Engineer: The target is cytochrome b562 from an unclassified Marinomonas species, a member of a family of small helical heme proteins. The binder is a nanobody of 113 residues. Both are numbered sequentially along the chains shown, so the nanobody numbers follow no antibody scheme.

Target: MKRFFATCVCLISTTAFAQGSCEETNLYQYMEDLKTELKSFSFEVKKGDLAQAGTRIDLMKSLLSQSRDEEPFLFREKGLEGEELTLRQSQYQKGIDRLIGQFEKIESAIEKNDAAQVKALLSDVGKSRKKGHRAFNGDC
Starting nanobody: DVQLVESGGGLVQPGGSLRLSCAASESIPDRDLMAWYRQGPGEQRELVAVILGADTTIYADSVKGRFTISRDNAKNMVYLLMSNLRPEDTAVYYCNRGSKKPWGQGTQVTVSS

How does the starting design sit on the target?

Analyst: No placement can be trusted. The model doesn't settle on one way of docking this nanobody, so its contacts can't be read. Everything we discuss, structures and binding outcomes alike, is computed, and nothing has been measured. Whether any of these designs really binds is unknown.

Engineer: Let's begin in the first binding loop, CDR1. The variant carries p.Leu33Phe, an aromatic ring in place of a branched aliphatic chain. What does it do?

Analyst: It is disfavored by the calculation, so Leu33 stays. Both side chains are hydrophobic, and phenylalanine is the larger. Neither version gives a dependable placement, though, so there are no contacts to explain the drop.

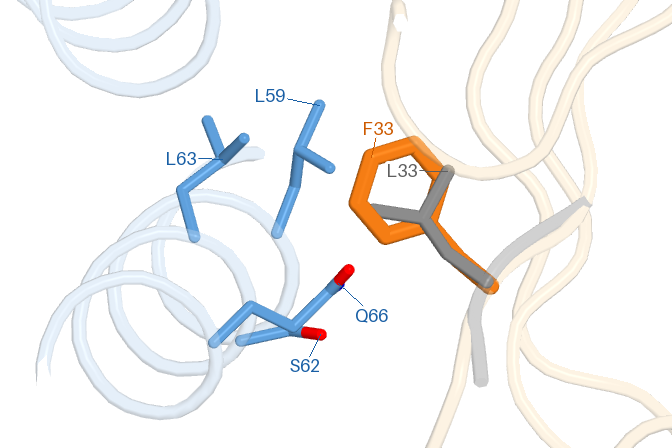
Close-up of p.Leu33Phe, with the old binder laid onto the new pose: old side chain gray, new one orange, and target residues Leu59, Ser62, Leu63 and Gln66 blue. Here and below, any dashes link polar atoms that lie close in one sampled model; some don't hold up in repeat predictions, and the text doesn't count them.

Engineer: Two positions earlier in the same loop is Arg31. What about p.Arg31Ala, which trims a long, positively charged side chain to a methyl group?

Analyst: Computed binding goes down, and the working design keeps its arginine. The mutation removes charge, length and hydrogen-bonding ability together. Any of these could matter, but with no reliable pose before or after, the model can't say which.

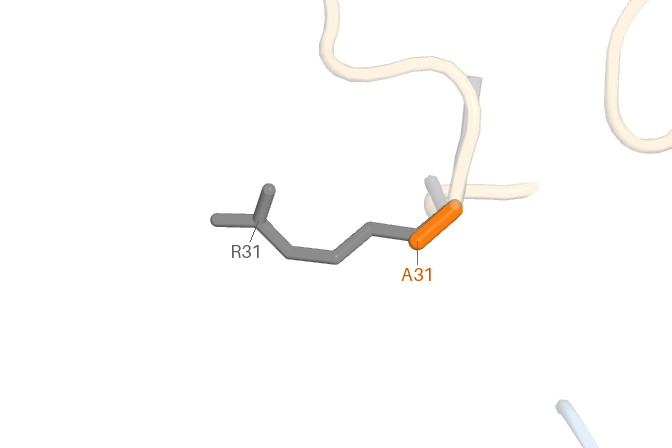
Close-up of p.Arg31Ala, with the old binder laid onto the new pose; no target residue is close enough to be drawn.

Engineer: Then p.Arg31Leu keeps some bulk at that position but drops the charge. How does it fare?

Analyst: This one is expected to reduce affinity too, and Arg31 remains. Leucine offers a greasy surface where arginine offers a charged, polar one. Since alanine and leucine both score below arginine, bulk alone doesn't seem to be enough here. That is only an inference, because the docking is still unresolved.

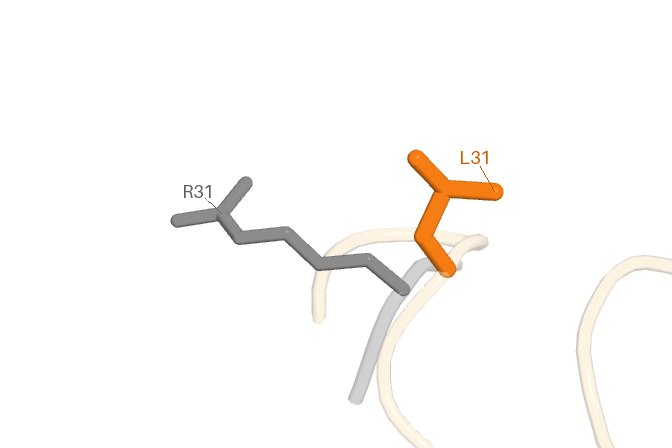
Close-up of p.Arg31Leu, with the old binder laid onto the new pose; no target residue is close enough to be drawn.

Engineer: Over in CDR3, the third binding loop, p.Ser99Arg swaps a small polar residue for a long cationic one. The target has plenty of acidic residues. What is the result?

Analyst: The modelled interface deteriorates, and Ser99 is retained. A positive charge could in principle pair with an acidic residue, but no trustworthy contact shows that happening. The contacts leave this result unexplained.

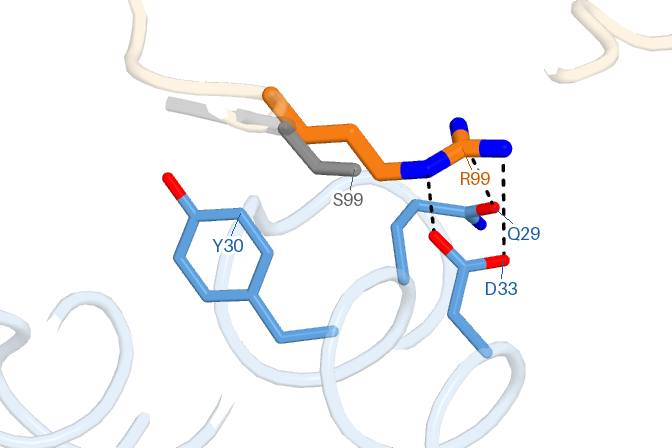
Close-up of p.Ser99Arg, with the old binder laid onto the new pose and target residues Gln29, Tyr30 and Asp33 drawn.

Engineer: In CDR2, the second loop, p.Val50Ile adds a single methylene group to a hydrophobic side chain. Does that small extension matter?

Analyst: It does in the calculation, which places the variant below the working design, so Val50 stays. The hydrophobic character is unchanged and only the size grows. Neither model is settled enough to show whether the extra carbon is crowded.

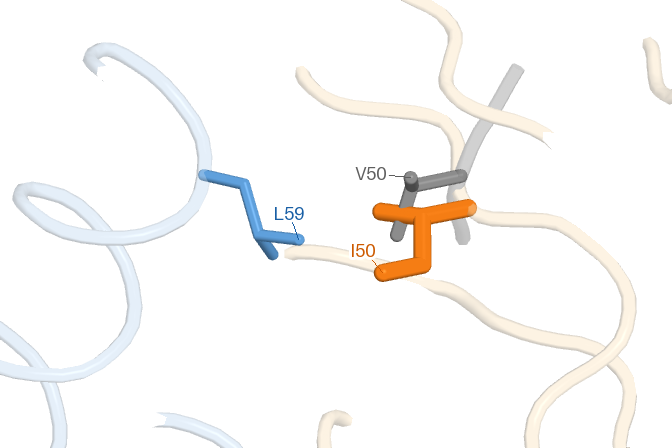
Close-up of p.Val50Ile, with target residue Leu59 drawn.

Engineer: Back in CDR3, p.Gly98Lys gives a residue with no side chain a long, positively charged one. What happens?

Analyst: Computed binding goes down, and Gly98 is kept. Lysine brings bulk and charge, and replacing glycine also takes away some backbone freedom. No contact can be read with confidence on either side of the change, so the cause stays open.

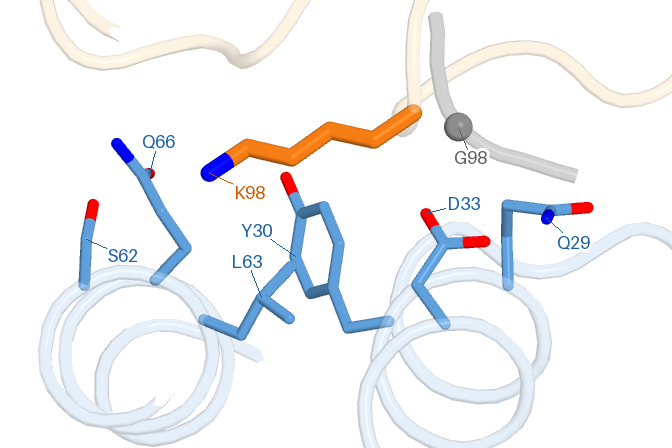
Close-up of p.Gly98Lys, with the old binder laid onto the new pose and target residues Gln29, Tyr30, Asp33, Ser62, Leu63 and Gln66 drawn.

Engineer: Between Arg31 and Leu33 in CDR1 sits Asp32. The next variant is p.Asp32Glu, with the same negative charge on a side chain one methylene longer. Is that noticeable?

Analyst: Very much so. The mutation is strongly favored by the calculation and becomes part of the working design. The nanobody now has a readable placement, in which Glu32 lies against the target's Gln29. Charge is conserved, so the added length is the likely reason, perhaps because it lets the side chain reach that polar neighbor.

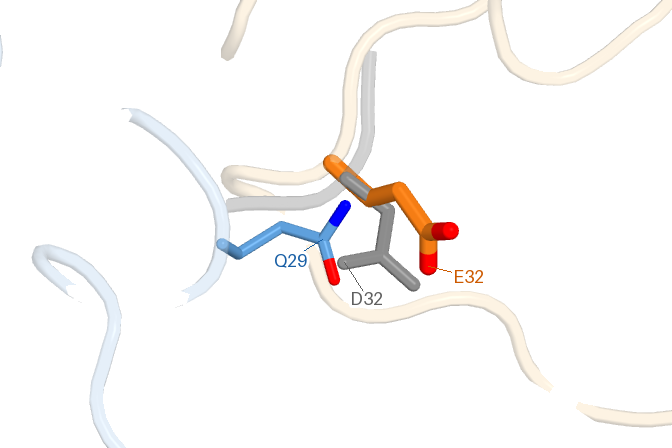
Close-up of p.Asp32Glu, with target residue Gln29 drawn.

Engineer: With Glu32 in place, turn to CDR2. p.Thr57Ile replaces a polar hydroxyl-bearing residue with a purely hydrophobic one. What does the model say?

Analyst: It predicts a large loss, and Thr57 stays. The readable placement disappears. Before the change, Thr57 has no lasting contact with the target, so no lost contact of its own accounts for the damage.

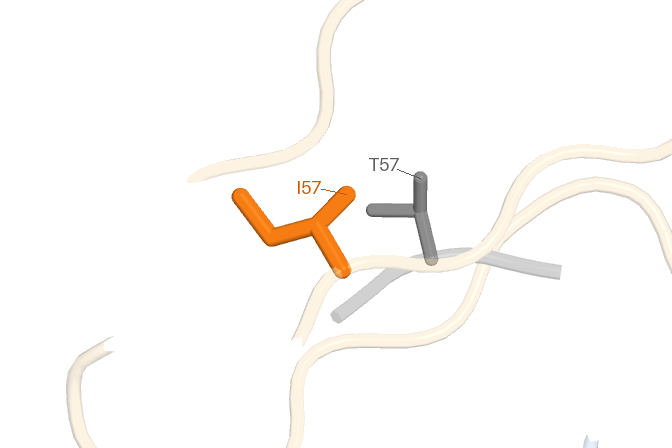
Close-up of p.Thr57Ile; no target residue is close enough to be drawn.

Engineer: Its neighbor Ile58 is also in CDR2. What does p.Ile58Phe do, with an aromatic ring replacing a compact branched chain?

Analyst: The modelled interface deteriorates severely, so Ile58 is retained. In the working design, Ile58 nestles against the target's Asp58 and Leu59. With phenylalanine the model no longer finds a dependable placement. A plausible reading is that the ring doesn't match the shape of the space isoleucine fills.

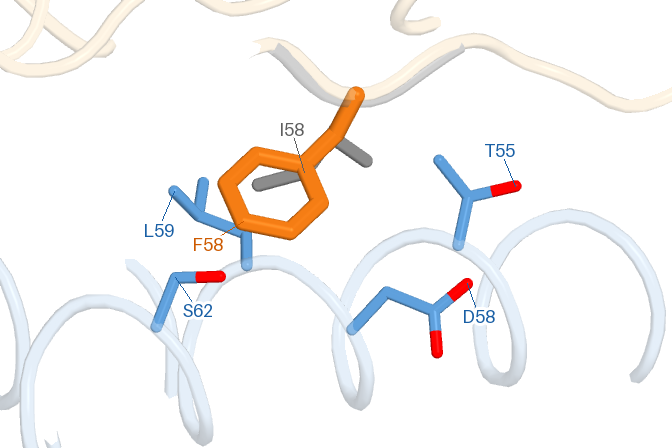
Close-up of p.Ile58Phe, with the variant laid onto the earlier design's pose and target residues Thr55, Asp58, Leu59 and Ser62 drawn.

Engineer: Arg31 can be looked at again now that there is a pose. What does it touch, and what does p.Arg31Lys change?

Analyst: Computed binding is essentially unchanged, and the working design keeps arginine. Arg31 contacts the target's Asn26 and Tyr30 and hydrogen-bonds to Tyr30 and Gln66. Lysine keeps the contacts with Asn26 and Tyr30 but not the hydrogen bonds, and the binder's Leu52 also loses touch with Tyr30. Both residues are long and positively charged, which may be why the swap is tolerated.

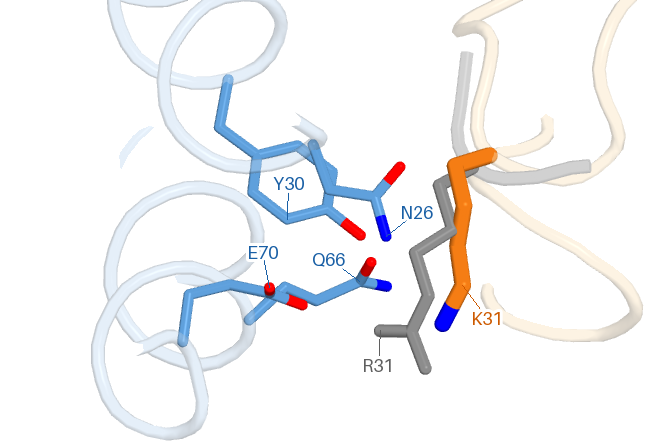
Close-up of p.Arg31Lys, with target residues Asn26, Tyr30, Gln66 and Glu70 drawn.

Engineer: Leu52, in CDR2, is worth a question of its own. p.Leu52Ile keeps the same atoms but moves the branch closer to the backbone. Where does that lead?

Analyst: This mutation is expected to enhance affinity, by a clear margin, and it is carried forward. Leu52 sits against the target's Tyr30, Ser62, Leu63 and Gln66, whereas Ile52 meets Leu59, Leu63 and Gln66. Nearby, Arg31 gains contact with Gln29 and gives up its hydrogen bond to Tyr30. Size and polarity barely change, so the different shape of isoleucine probably suits this surface better.

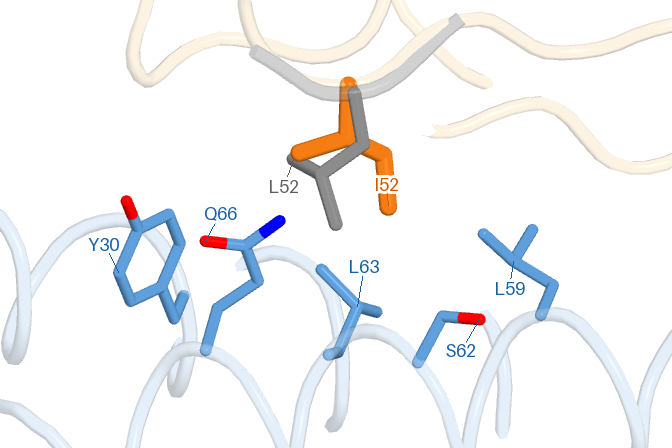
Close-up of p.Leu52Ile, with target residues Tyr30, Leu59, Ser62, Leu63 and Gln66 drawn.

Engineer: Now p.Thr57Ile is tried on this newer background, with Glu32 and Ile52 both present. Is the outcome any different?

Analyst: The variant is still disfavored, though less drastically, and Thr57 stays. This time the placement holds. Ile57, like Thr57, makes no steady contact with the target. Elsewhere, Ser99 gains hydrogen bonds to the target's Glu37 through both its backbone and its side chain, while Arg31 loses its contact with Gln29. Those shifts don't clearly explain the decline, as the new bonds would seem to help.

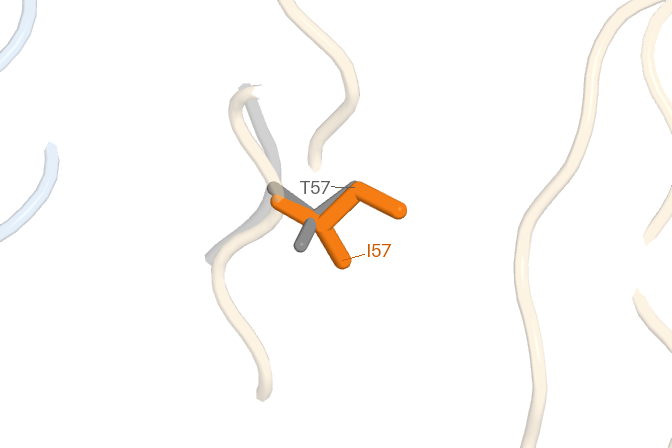
Close-up of p.Thr57Ile on the newer background; no target residue is close enough to be drawn.

Engineer: p.Leu33Phe can also be retried here. What does Leu33 contribute at this stage, and what does phenylalanine do instead?

Analyst: Computed binding goes up plainly, and Phe33 joins the working design. Leu33 touches only the target's Asp33. Phe33 keeps that contact and adds Glu37 and Leu59, although the binder's Gln44 loses its hydrogen bond to Lys47. The larger aromatic side chain probably helps by covering more of the target, including hydrophobic Leu59. The same mutation is disfavored in the starting design, so its value appears to depend on the background.

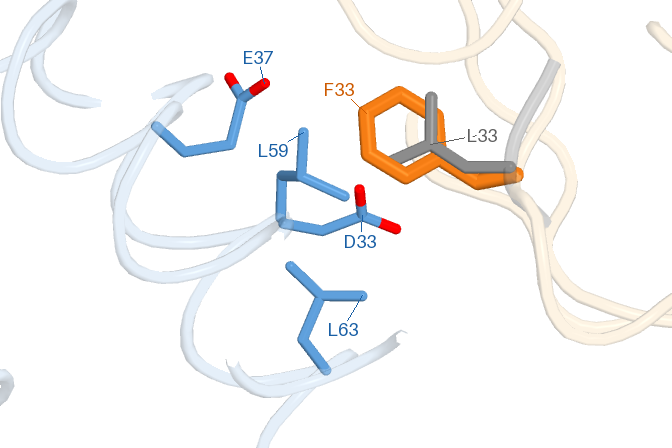
Close-up of p.Leu33Phe on the newer background, with target residues Asp33, Glu37, Leu59 and Leu63 drawn.

Engineer: Does the new background also change the answer for p.Ile58Phe?

Analyst: No, the predicted loss is again large, and Ile58 remains. It still rests on the target's Asp58 and Leu59 beforehand, and the variant again has no dependable placement. The poor match in shape inferred earlier remains a reasonable explanation.

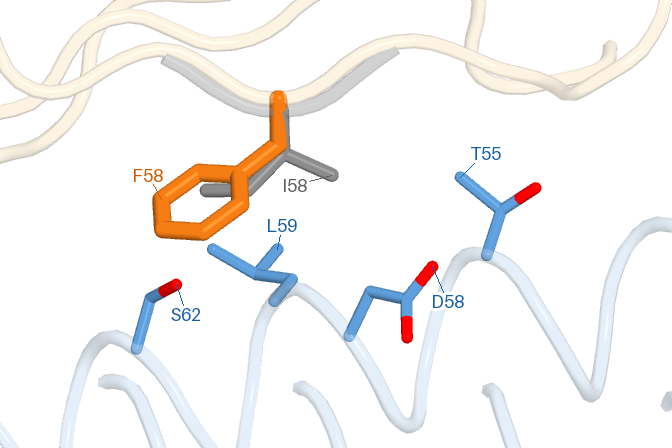
Close-up of p.Ile58Phe on the newer background, with the variant laid onto the earlier design's pose and target residues Thr55, Asp58, Leu59 and Ser62 drawn.

Engineer: What if CDR1 goes back to its original residue at position 32, with p.Glu32Asp?

Analyst: The reversal is heavily disfavored, so Glu32 stays. Its contact with the target's Gln29 can no longer be read, because the whole placement becomes uncertain. Aspartate has the same charge on a shorter side chain, which again points to length as the likely difference.

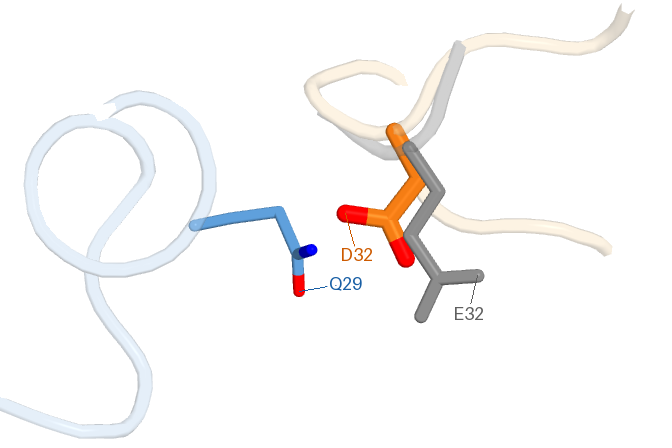
Close-up of p.Glu32Asp, with the variant laid onto the earlier design's pose and target residue Gln29 drawn.

Engineer: At position 58, p.Ile58Leu is a gentler change than phenylalanine, with the same size and greasiness but different branching. Is it accepted?

Analyst: It isn't; the modelled interface deteriorates sharply, and Ile58 is kept. The contacts with the target's Asp58 and Leu59 give way to an unresolved pose. Since leucine matches isoleucine in size and polarity, side-chain shape seems to matter here, beyond hydrophobicity alone.

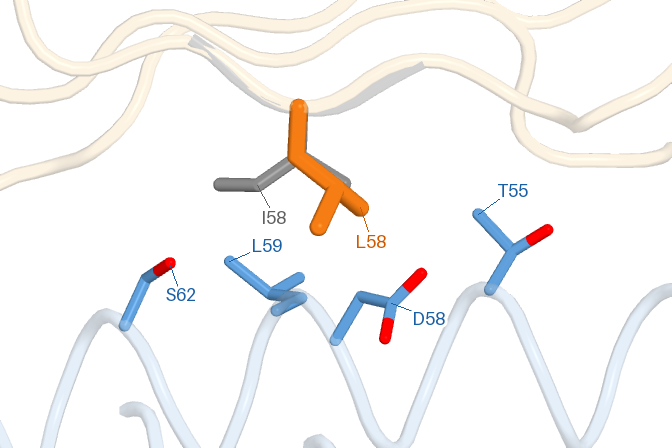
Close-up of p.Ile58Leu, with the variant laid onto the earlier design's pose and target residues Thr55, Asp58, Leu59 and Ser62 drawn.

Engineer: And p.Phe33Pro, which replaces the aromatic ring in CDR1 with a small, rigid residue?

Analyst: It is expected to reduce affinity greatly, so Phe33 is retained. Phe33 covers the target's Asp33, Glu37 and Leu59, and with proline no reliable placement survives. Proline lacks the ring and also restricts the backbone, and either could be responsible.

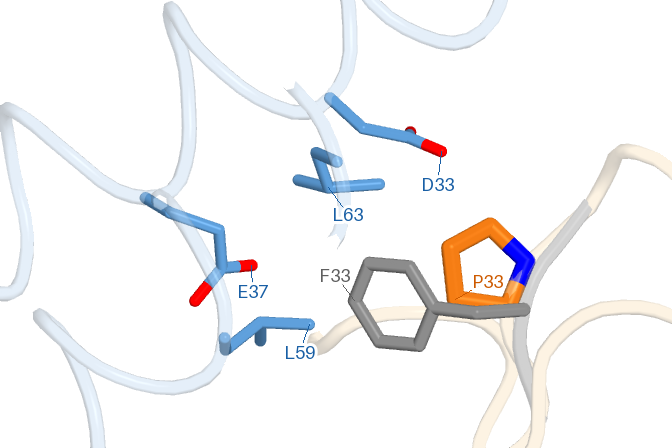
Close-up of p.Phe33Pro, with the variant laid onto the earlier design's pose and target residues Asp33, Glu37, Leu59 and Leu63 drawn.

Engineer: Which design is the overall best, then, and how does it sit?

Analyst: The best is the one carrying p.Asp32Glu/p.Leu33Phe/p.Leu52Ile, which is predicted to bind far better than the starting design and has a confident modelled interface.

Best design: DVQLVESGGGLVQPGGSLRLSCAASESIPDREFMAWYRQGPGEQRELVAVIIGADTTIYADSVKGRFTISRDNAKNMVYLLMSNLRPEDTAVYYCNRGSKKPWGQGTQVTVSS

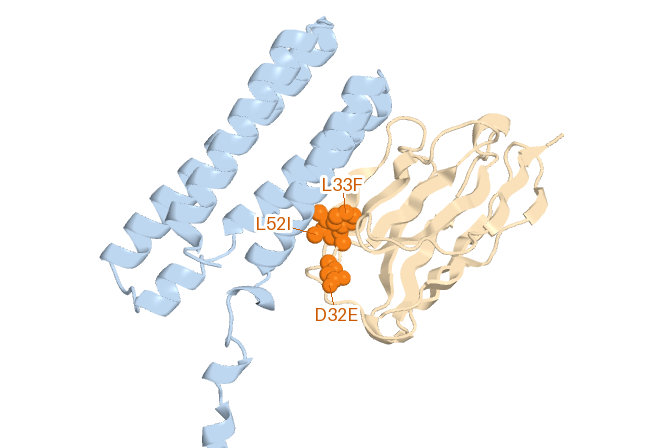
The whole final complex, with the target pale blue, the binder pale orange, and the side chains that differ from the start shown as orange spheres.

Engineer: What does this target want from a binder?

Analyst: The predictions favor a nanobody whose CDR1 and CDR2 cover the target's helices together. In CDR1, position 31 favors a long, positively charged side chain near Asn26, Gln29 and Tyr30; lysine does about as well as arginine, while alanine and leucine fare worse, though only in the unsettled starting design. Position 32 wants glutamate, with the length to meet Gln29, and aspartate is best avoided. Position 33 favors a broad aromatic over Asp33, Glu37 and Leu59 once the pose is established, and proline is strongly disfavored.

In CDR2, position 52 prefers isoleucine to leucine against Ser62, Leu63 and Gln66. Position 58 calls for isoleucine beside Asp58 and Leu59, as both phenylalanine and leucine cost the model its pose. Position 57 should stay threonine, for reasons the contacts don't reveal. Val50 touches Leu59, and Thr56 hydrogen-bonds to Gln66.

Engineer: And outside those two loops?

Analyst: Ser99 in CDR3 hydrogen-bonds to Glu37, which supports keeping it small and polar. In the framework, Glu46 contacts Gln52, while Leu47 touches Thr55 and Arg56 and bonds to Gln52 through its backbone. Thr56, Glu46 and Leu47 are never varied, so their importance is inferred from contacts alone. The losses from p.Val50Ile, p.Ser99Arg and p.Gly98Lys come from the starting design, where no pose can be trusted, so they are weaker guides. As p.Leu33Phe shows, a verdict can change once the background does.